# Mutational analysis of a nanobody designed against GDP-mannose pyrophosphatase

The target was a bacterial GDP-mannose pyrophosphatase. The site addressed by the nanobody was a largely helical patch of nonpolar residues, bordered by polar side chains and loops.

Target sequence: MKSDAFGVRASRSVYRGRILDVHEDTVRLPNGSEDVLEIVRHRGAAAVLPLYGPEDCQAGTGPDVVLLRQYRYAAGGTLWEAPAGKLDEGEAPESCAARELEEEAGIKASRLIPVTTLLTTPGFSDERVHLFLATGLQEGRQALEEHEVIECHRMPLAKAVALVLSGDIVDGKTVSLVLMAAIAPAVWGG

Starting nanobody: QVQLQESGGGLVQAGGSLRLSCAASGSTLTLINMGWYRQAPGKQRELVAHSSVGGRTKYADSVKGRFTISRDNAKNTVYLQMNSLKPEDTAVYYCNALFISPSFRLFDYWGQGTQVTVSS

This is the structural model for those sequences.
């Protein structure tokens, strides 16, 4: 079938490892020219910021969030991150968010609120991270994988925002979730 | 209201050392960053060093390796250790702190300044 639209004309797998799936795509661009683009294909991920509302905080304090200190070799150390992980095959983003929240932070949530879908590096990857806020938090069971190095930290949302503004939080999905929670409390009932 | 109280300035010979301190008082606000700027006669105010709430530090290139910023959380105080001082470091040094309220409003505070004079 001939296409009048722009898009992929051919795709060649260059490298397929445990994590990375790298292709060279021959693409017809909107100006009519063709180019070969290096593209990292990604199955997608979900990230979730758990929020404790006023009922879970001392009067005049909060709301609170939970963030992780998570070791990331590629980043050169430990980062502040919202709970997150890759989608399993056939897994809905909301199910992934709930699963990763419990596995990494030991938290179950009665309400998961979709915020947006974040494109992390559209210059060379199709990775999408589905962003959620979580409320109605209850104790669950943490189940870290062998290679995960994670500490959980409950803190006031104002402190998390301060960490973003100071440059101490630099992980894109986490910056996005923290700031969205702060500027749009109506979204989650804050 | 936040009040910033600087101390530690003065006159020192080239090659000498000084330690500035800046204490923040009277605040329920959350600190974002705190540090030091300086202004020499006839020049624009420039960043010297700052420390973030998460412990990250930044330095102007002209002071790297000679100045060290540190913070005492228990005293809500930031320090600037200035070693190997040069006449070019002569300036009024201002403490600066940026805070955020529980309602996410930003507040930018400045001290009155302390004079540092380095003689050759």
């Amino acid at each position: 079938m001939k296409s009048d639209a722009f898009g992929v004309r051919a795709s060649r797998s260059v490298y397929r490892g445990r994590i990375l799936d790298v292709h060279e795509d021959t693409v017809r661009l909107p100006n009519g020219s063709e180019d070969v683009l290096e593209i990292v294909r990604h199955r997608g991920a979900a990230a979730v910021l758990p929020l404790y509302g006023p009922e879970d905080c001392q009067a005049g304090t909060g709301p609170d969030v939970v963030l992780l200190r998570q070791y990331r070799y590629a980043a050169g150390g430990t980062l502040w991150e919202a709970p997150a992980g890759k989608l399993d095959e056939g897994e809905a983003p909301e199910s992934c968010a709930a699963r990763e929240l419990e596995e990494e932070a030991g938290i179950k949530a009665s309400r998961l609120i979709p915020v947006t879908t974040l494109l992390t590096t559209p210059g060379f990857s199709d990775e999408r991270v589905h962003l959620f806020l979580a409320t109605g938090l209850q104790e669950g069971r943490q189940a870290l994988e062998e290679h995960e190095v994670i500490e959980c930290h409950r803190m006031p949302l104002a402190k998390a925002v301060a960490l973003v503004l100071s440059g101490d939080i630099v992980d894109g999905k986490t910056v996005s979730l923290v700031l969205m929670a702060a500027i749009a409390p109506a979204v989650w009932g804050g | 209201q936040v009040q910033l109280q600087e101390s530690g300035g003065g006159l020192v010979q080239a090659g000498g050392s000084l330690r500035l301190s800046c204490a923040a008082s009277g605040s329920t606000l959350t600190l974002i960053n705190m540090g030091w700027y300086r202004q020499a006669p006839g020049k624009q105010r420039e960043l010297v060093a700052h420390s973030s709430v998460g412990g990250r530090t930044k330095y102007a290139d002209s002071v790297k390796g000679r100045f060290t910023i540190s913070r005492d959380n228990a005293k809500n105080t930031v320090y600037l250790q200035m070693n190997s001082l040069k006449p070019e470091d002569t300036a009024v040094y201002y403490c600066n702190a940026l805070f955020i309220s529980p309602s996410f409003r930003l507040f930018d505070y400045w001290g009155q300044g302390t004079q540092v004079t380095v003689s050759s």

The site centred on a target helix spanning L157 to S166, with A182 nearby and G167 and D168 in the following loop. Numbering is sequential along each chain and follows no antibody scheme. All structures were computed, so every effect on binding described here is a prediction and not a measurement. Each variant was made from, and compared with, the best nanobody so far, termed the template.

## 1. F104->Y

In CDR3, F104 rested against target L157, A158, V161 and A182. With tyrosine in its place, the variant ranked better and became the template. Y104 kept the same partners, so the ring apparently still suited this nonpolar patch, but the contacts did not explain the gain.

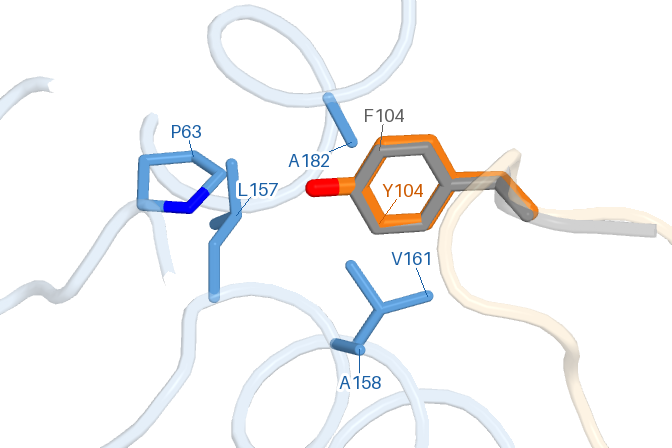
F104->Y, with the old side chain in gray, the new one in orange, and target P63, L157, A158, V161 and A182 in blue. Only one of the repeated predictions is pictured each time, with dashes for its possible hydrogen bonds; only those that persist from model to model count as bonds in the text.

## 2. G54->N + Y104->S

The backbone of G54, in CDR2, was hydrogen-bonded to target D168, while Y104 covered the nonpolar patch. Predicted affinity was far lower after the double mutation. No reliable binding geometry emerged. Serine probably left the patch uncovered, and asparagine may have crowded CDR2, but these effects could not be separated.

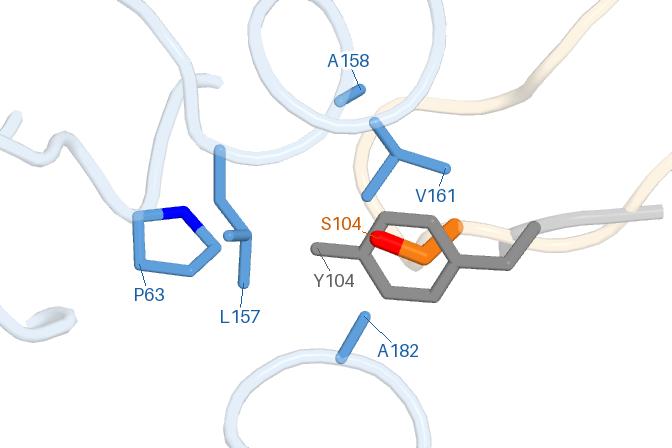
Y104->S beside target P63, L157, A158, V161 and A182.

## 3. G54->R + R56->L

Alongside the bond from G54 to target D168, binder R56 hydrogen-bonded to the backbone of target S166 and lay against G167 and D168. Replacing both binder residues was predicted to weaken binding greatly, and the nanobody could not be placed with confidence. A leucine side chain cannot form hydrogen bonds, and an arginine two positions earlier apparently offered no substitute.

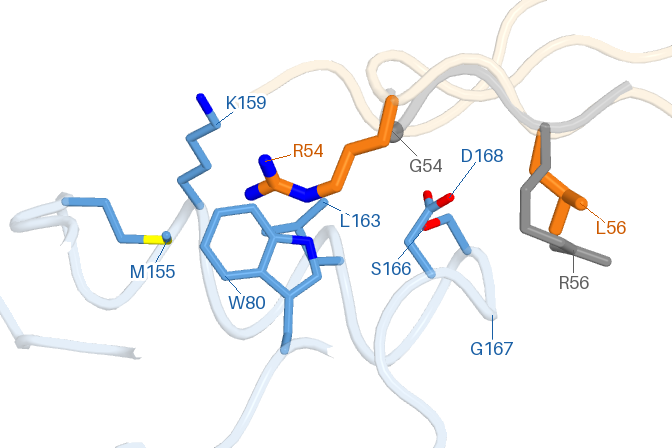
G54->R + R56->L superimposed on the template's pose, near target L163, S166, G167 and D168.

## 4. S52->N + S101->K

S52 in CDR2 formed a hydrogen bond with target D168, whereas S101 in CDR3 only grazed target A158. This variant ranked far worse and gave no dependable model of the complex. The longer asparagine may have misaligned the bond to D168, although the lysine could also have contributed.

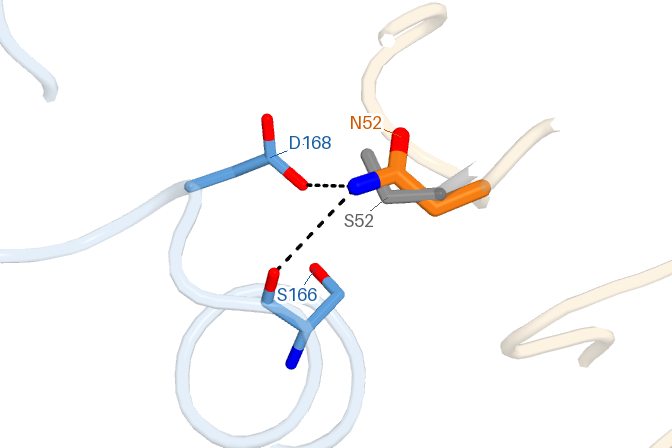
S52->N beside target S166 and D168.

## 5. G55->I + L106->P

Both positions were peripheral, with G55 in CDR2 brushing target D168 and L106 in CDR3 brushing target L165. The variant was expected to be a much weaker binder, and its contacts could not be assigned. Removing a glycine and introducing a proline both restrict the backbone, so either loop may have been distorted.

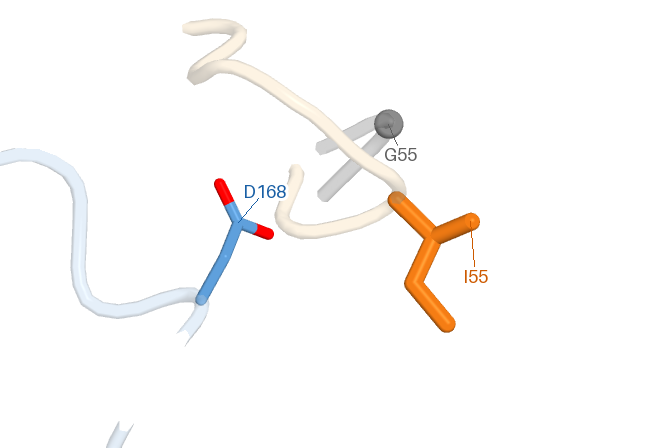
G55->I overlaid on the template's pose, next to target D168.

## 6. I32->H + V53->E

I32 in CDR1 contacted target A162, L165 and S166, and V53 in CDR2 contacted target A162 and L163. Together, the mutations were predicted to diminish binding sharply. No convincing complex was obtained, plausibly because polar or charged groups are costly to bury against a mostly nonpolar helix face.

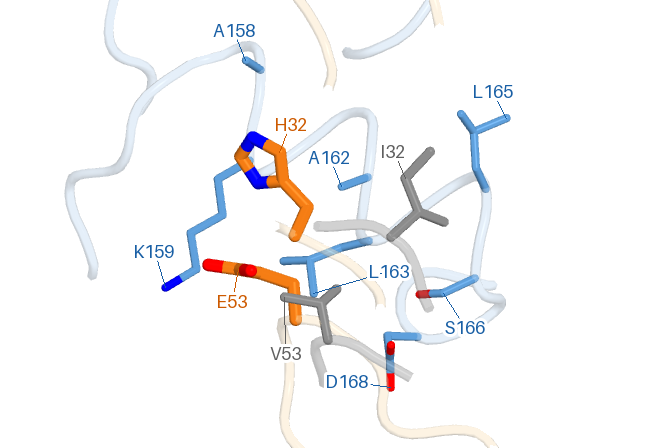
I32->H + V53->E around target A162, L163, L165 and S166.

## 7. S52->H + Y104->M

These mutations replaced the serine bonded to target D168 and the ring lying on target L157, A158, V161 and A182. Predicted affinity was much lower, and the nanobody's position became uncertain. Histidine may have been too bulky for the serine's place, and flexible methionine may have been a poor substitute for a flat ring.

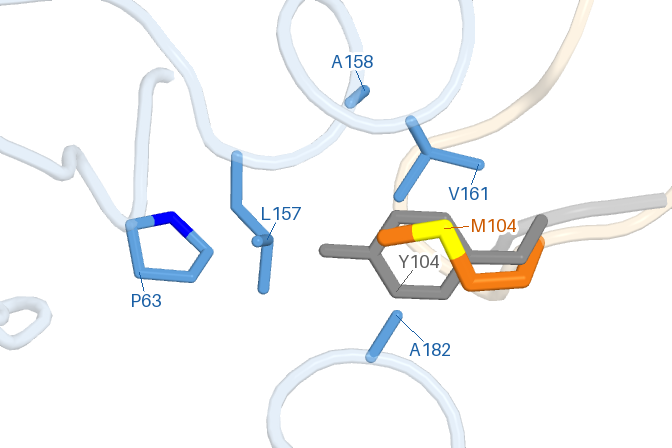
Y104->M among target P63, L157, A158, V161 and A182.

## 8. I32->V

This mutation removed one carbon from the side chain touching target A162, L165 and S166. The variant ranked about the same, and the template was retained. V32 preserved those contacts, suggesting that the extra carbon was dispensable. Elsewhere, binder N33 came to rest on target S166, while binder T30 lost contact with target K159.

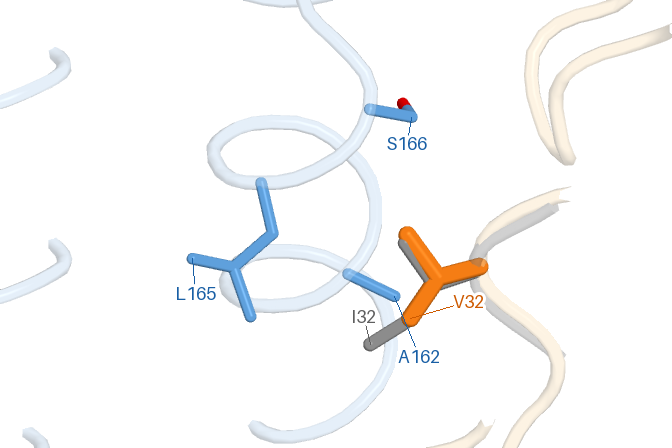
I32->V against target A162, L165 and S166.

## 9. G54->H

G54, whose backbone bonded to target D168, was here mutated alone. Histidine was predicted to weaken binding severely, and no trustworthy arrangement of the complex remained. In line with the asparagine and arginine variants, this suggested that the position had little room for a side chain, or needed a backbone conformation most accessible to glycine.

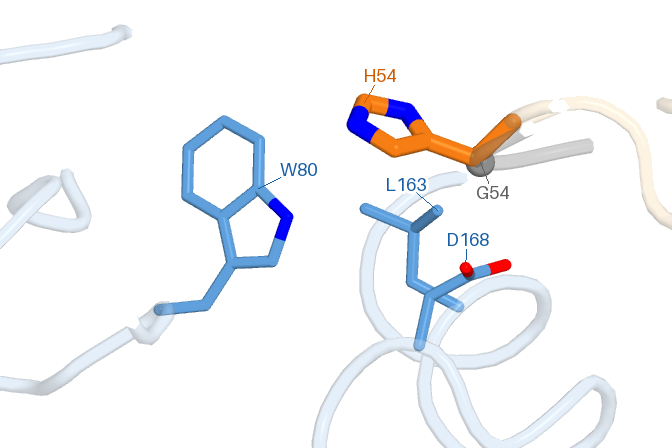
G54->H near target W80, L163 and D168.

## 10. T30->I + L106->T

T30 in CDR1 leaned on target K159, and L106 made only marginal contact with target L165. The pair of mutations was predicted to boost binding, and both entered the template. I30 reached target A158 as well as K159, while T106 remained marginal. Broader nonpolar contact by isoleucine was a plausible cause, although neither mutation was tested alone.

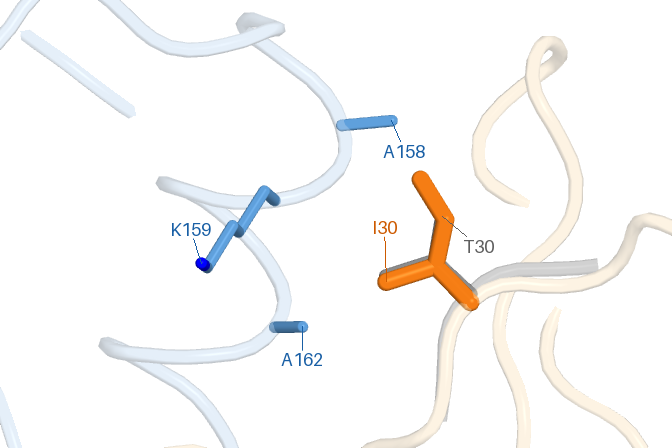
T30->I beside target A158, K159 and A162.

## 11. I30->R + T106->W

The same positions were mutated again, with I30 now on target A158 and K159 and T106 skimming target L165. This variant ranked far worse and had no well-defined interface. Arginine may have been repelled by the positive charge of K159, or tryptophan may have been too large for the interface edge.

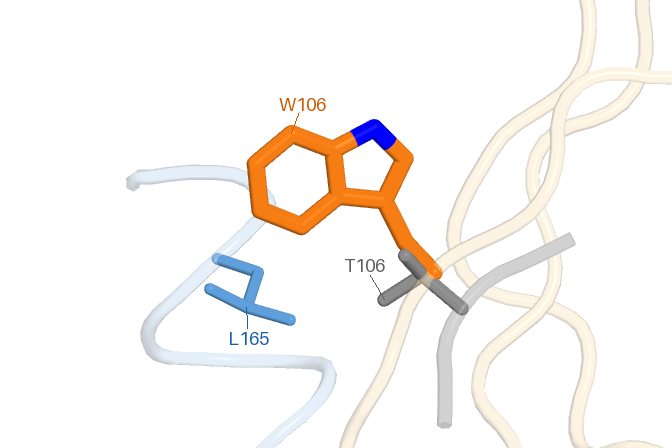
T106->W placed on the template's pose, beside target L165.

## 12. I32->L + N33->G

In the template, I32 lay across target A162, L165 and S166, and its neighbour N33 also touched S166. The double mutant was expected to be a far weaker binder and could not be positioned reliably. Leucine lacks the beta-branching shared by isoleucine and valine, and glycine removed a contacting side chain while possibly loosening CDR1. Either could have been responsible.

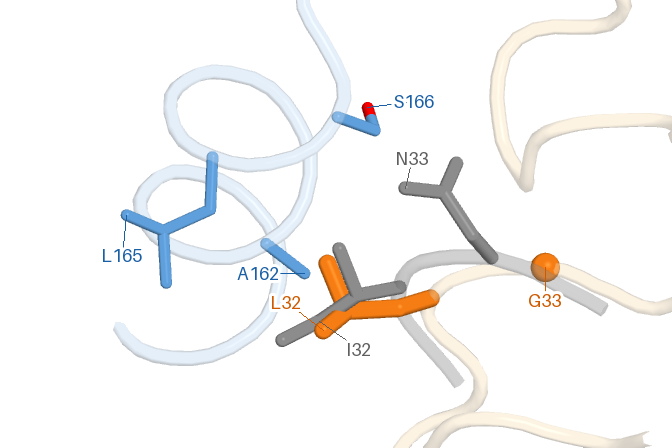
I32->L + N33->G facing target A162, L165 and S166.

## 13. S52->N + R56->Y

S52 bonded to target D168, while R56 bonded to the backbone of target S166 and G167 and rested on G167 and D168. With both replaced, predicted affinity was far lower. No credible complex resulted, perhaps because the hydrogen bonds holding CDR2 at the end of the target helix had been disrupted.

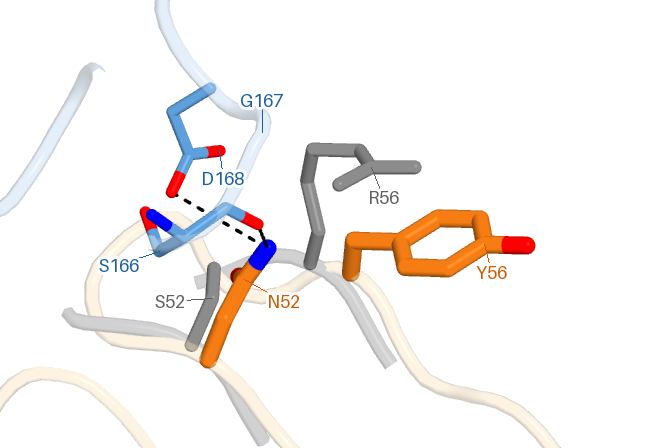
S52->N + R56->Y near target S166, G167 and D168.

## 14. I32->V + V53->Q

I32 touched target A162, L165 and S166, and V53 sat on target A162 and L163. The variant ranked worse. V32 again kept its partners, but Q53 left the helix and only grazed target D168. Because I32->V alone had been neutral in an earlier template, the loss of nonpolar contact at position 53 was the likelier cause.

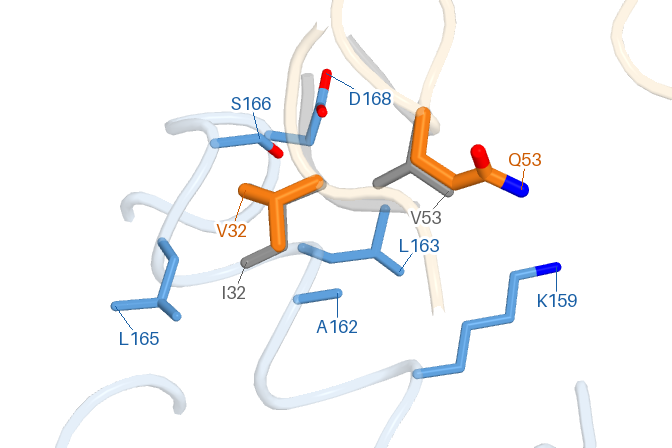
I32->V + V53->Q with target A162, L163, L165, S166 and D168.

## 15. Y104->T

Y104, which spanned target L157, A158, V161 and A182, was the only residue mutated. Threonine was predicted to diminish binding greatly. It retained contact with A158 alone, suggesting that a short side chain could not reach across the patch covered by phenylalanine or tyrosine.

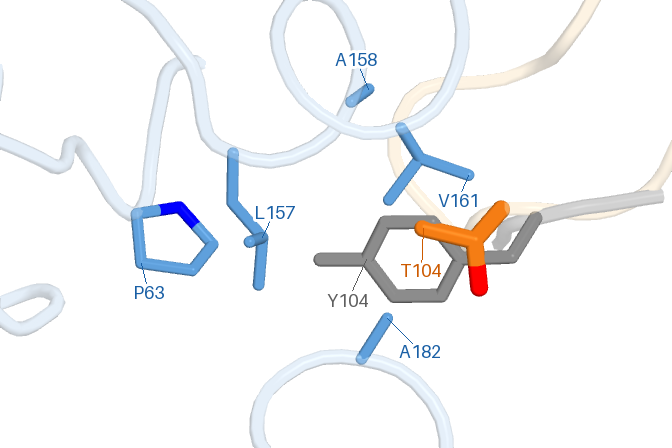
Y104->T among target P63, L157, A158, V161 and A182.

## 16. I32->H + Y104->W

Histidine replaced the isoleucine on target A162, L165 and S166, and tryptophan replaced the tyrosine on the patch around target V161. The result was expected to be a much weaker binder, with no reliably defined contacts. Tryptophan may have been too large, but I32->H had also appeared in another poorly ranked variant, so the larger ring could not be judged separately.

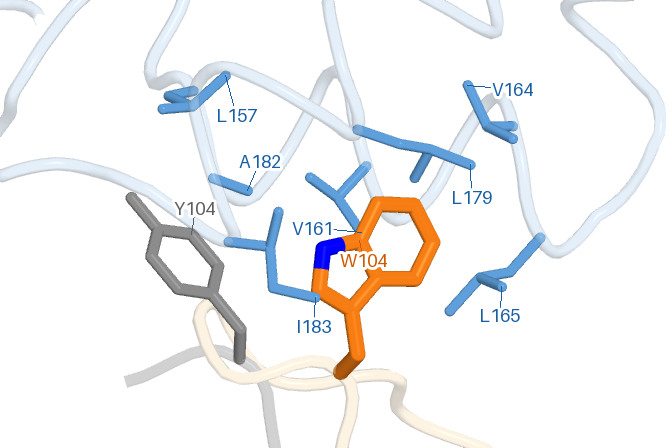
Y104->W superimposed on the template's pose, near target L157, V161, L165 and A182.

## 17. P102->Y + R105->E

Within CDR3, P102 scarcely reached target A158, and R105 had no persistent target contact. These mutations were predicted to strengthen binding, and both were carried forward. Y102 lay against target T61, P156 and A158, and binder I100 gained contact with target A162, while E105 still had no steady partner. The ring probably extended the interface, although an effect of the charge reversal could not be excluded.

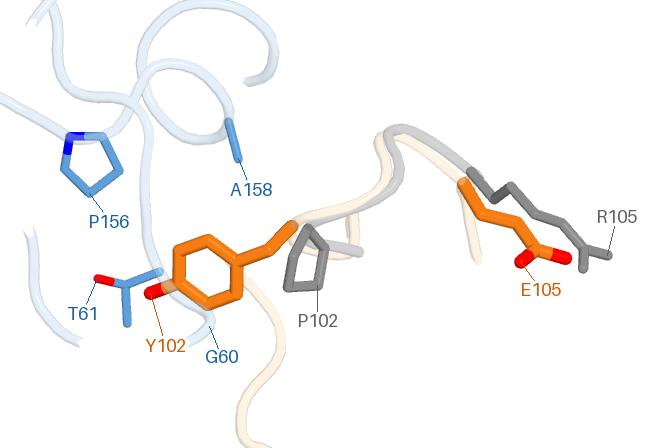
P102->Y + R105->E with target G60, T61, P156 and A158.

## 18. S52->K + T106->L

S52 was hydrogen-bonded to target D168, and T106, here returned to leucine, lightly touched target L165. Predicted affinity was lower, so the template was kept. K52 rested on target S166 without bonding to D168, and L106 remained marginal. Binder N33 also lost its packing against target S166, as did binder R56 against target G167. Despite its complementary charge, lysine was probably too long to take over the serine's role.

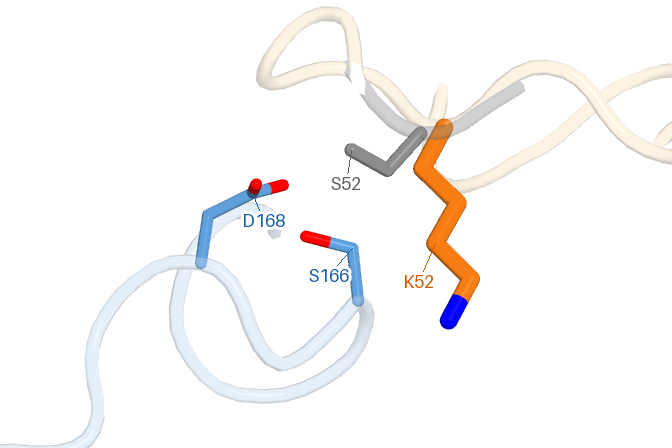
S52->K beside target S166 and D168.

## The resulting design and the preferences of the site

The best design was variant 17, which carried T30->I + P102->Y + F104->Y + R105->E + L106->T. It ranked far better than the starting nanobody, although its interface was predicted with only moderate confidence.

Final sequence: QVQLQESGGGLVQAGGSLRLSCAASGSTLILINMGWYRQAPGKQRELVAHSSVGGRTKYADSVKGRFTISRDNAKNTVYLQMNSLKPEDTAVYYCNALFISYSYETFDYWGQGTQVTVSS

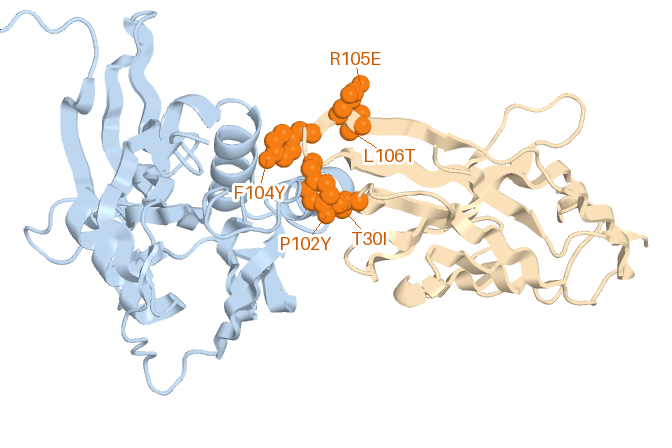
The final complex, with the target in pale blue, the nanobody in pale orange, and side chains that differ from the start as orange spheres.

The predictions favored nonpolar coverage of the target helix. Binder position 104 did best with tyrosine, followed by phenylalanine, over target L157, A158, V161 and A182. Isoleucine or valine suited binder position 32, and valine suited 53, while the unmutated I100 covered target V161 and A162. At the margins, binder I30 and Y102 widened the contact surface, although each arrived with a second mutation.

At the end of the helix, the predictions favored keeping the polar arrangement of CDR2: a small hydroxyl side chain at 52 and glycine at 54, both bonded to target D168, and arginine at 56. In the final model, this arginine bonded to the backbone of target S166 and G167 and formed a salt bridge with D168.

The clearest features to avoid were a bulky residue at binder position 54 and a short one at 104. On the weaker evidence of paired mutations, the predictions also disfavored longer side chains at 52, polar residues at 32 or 53, and the loss of binder R56.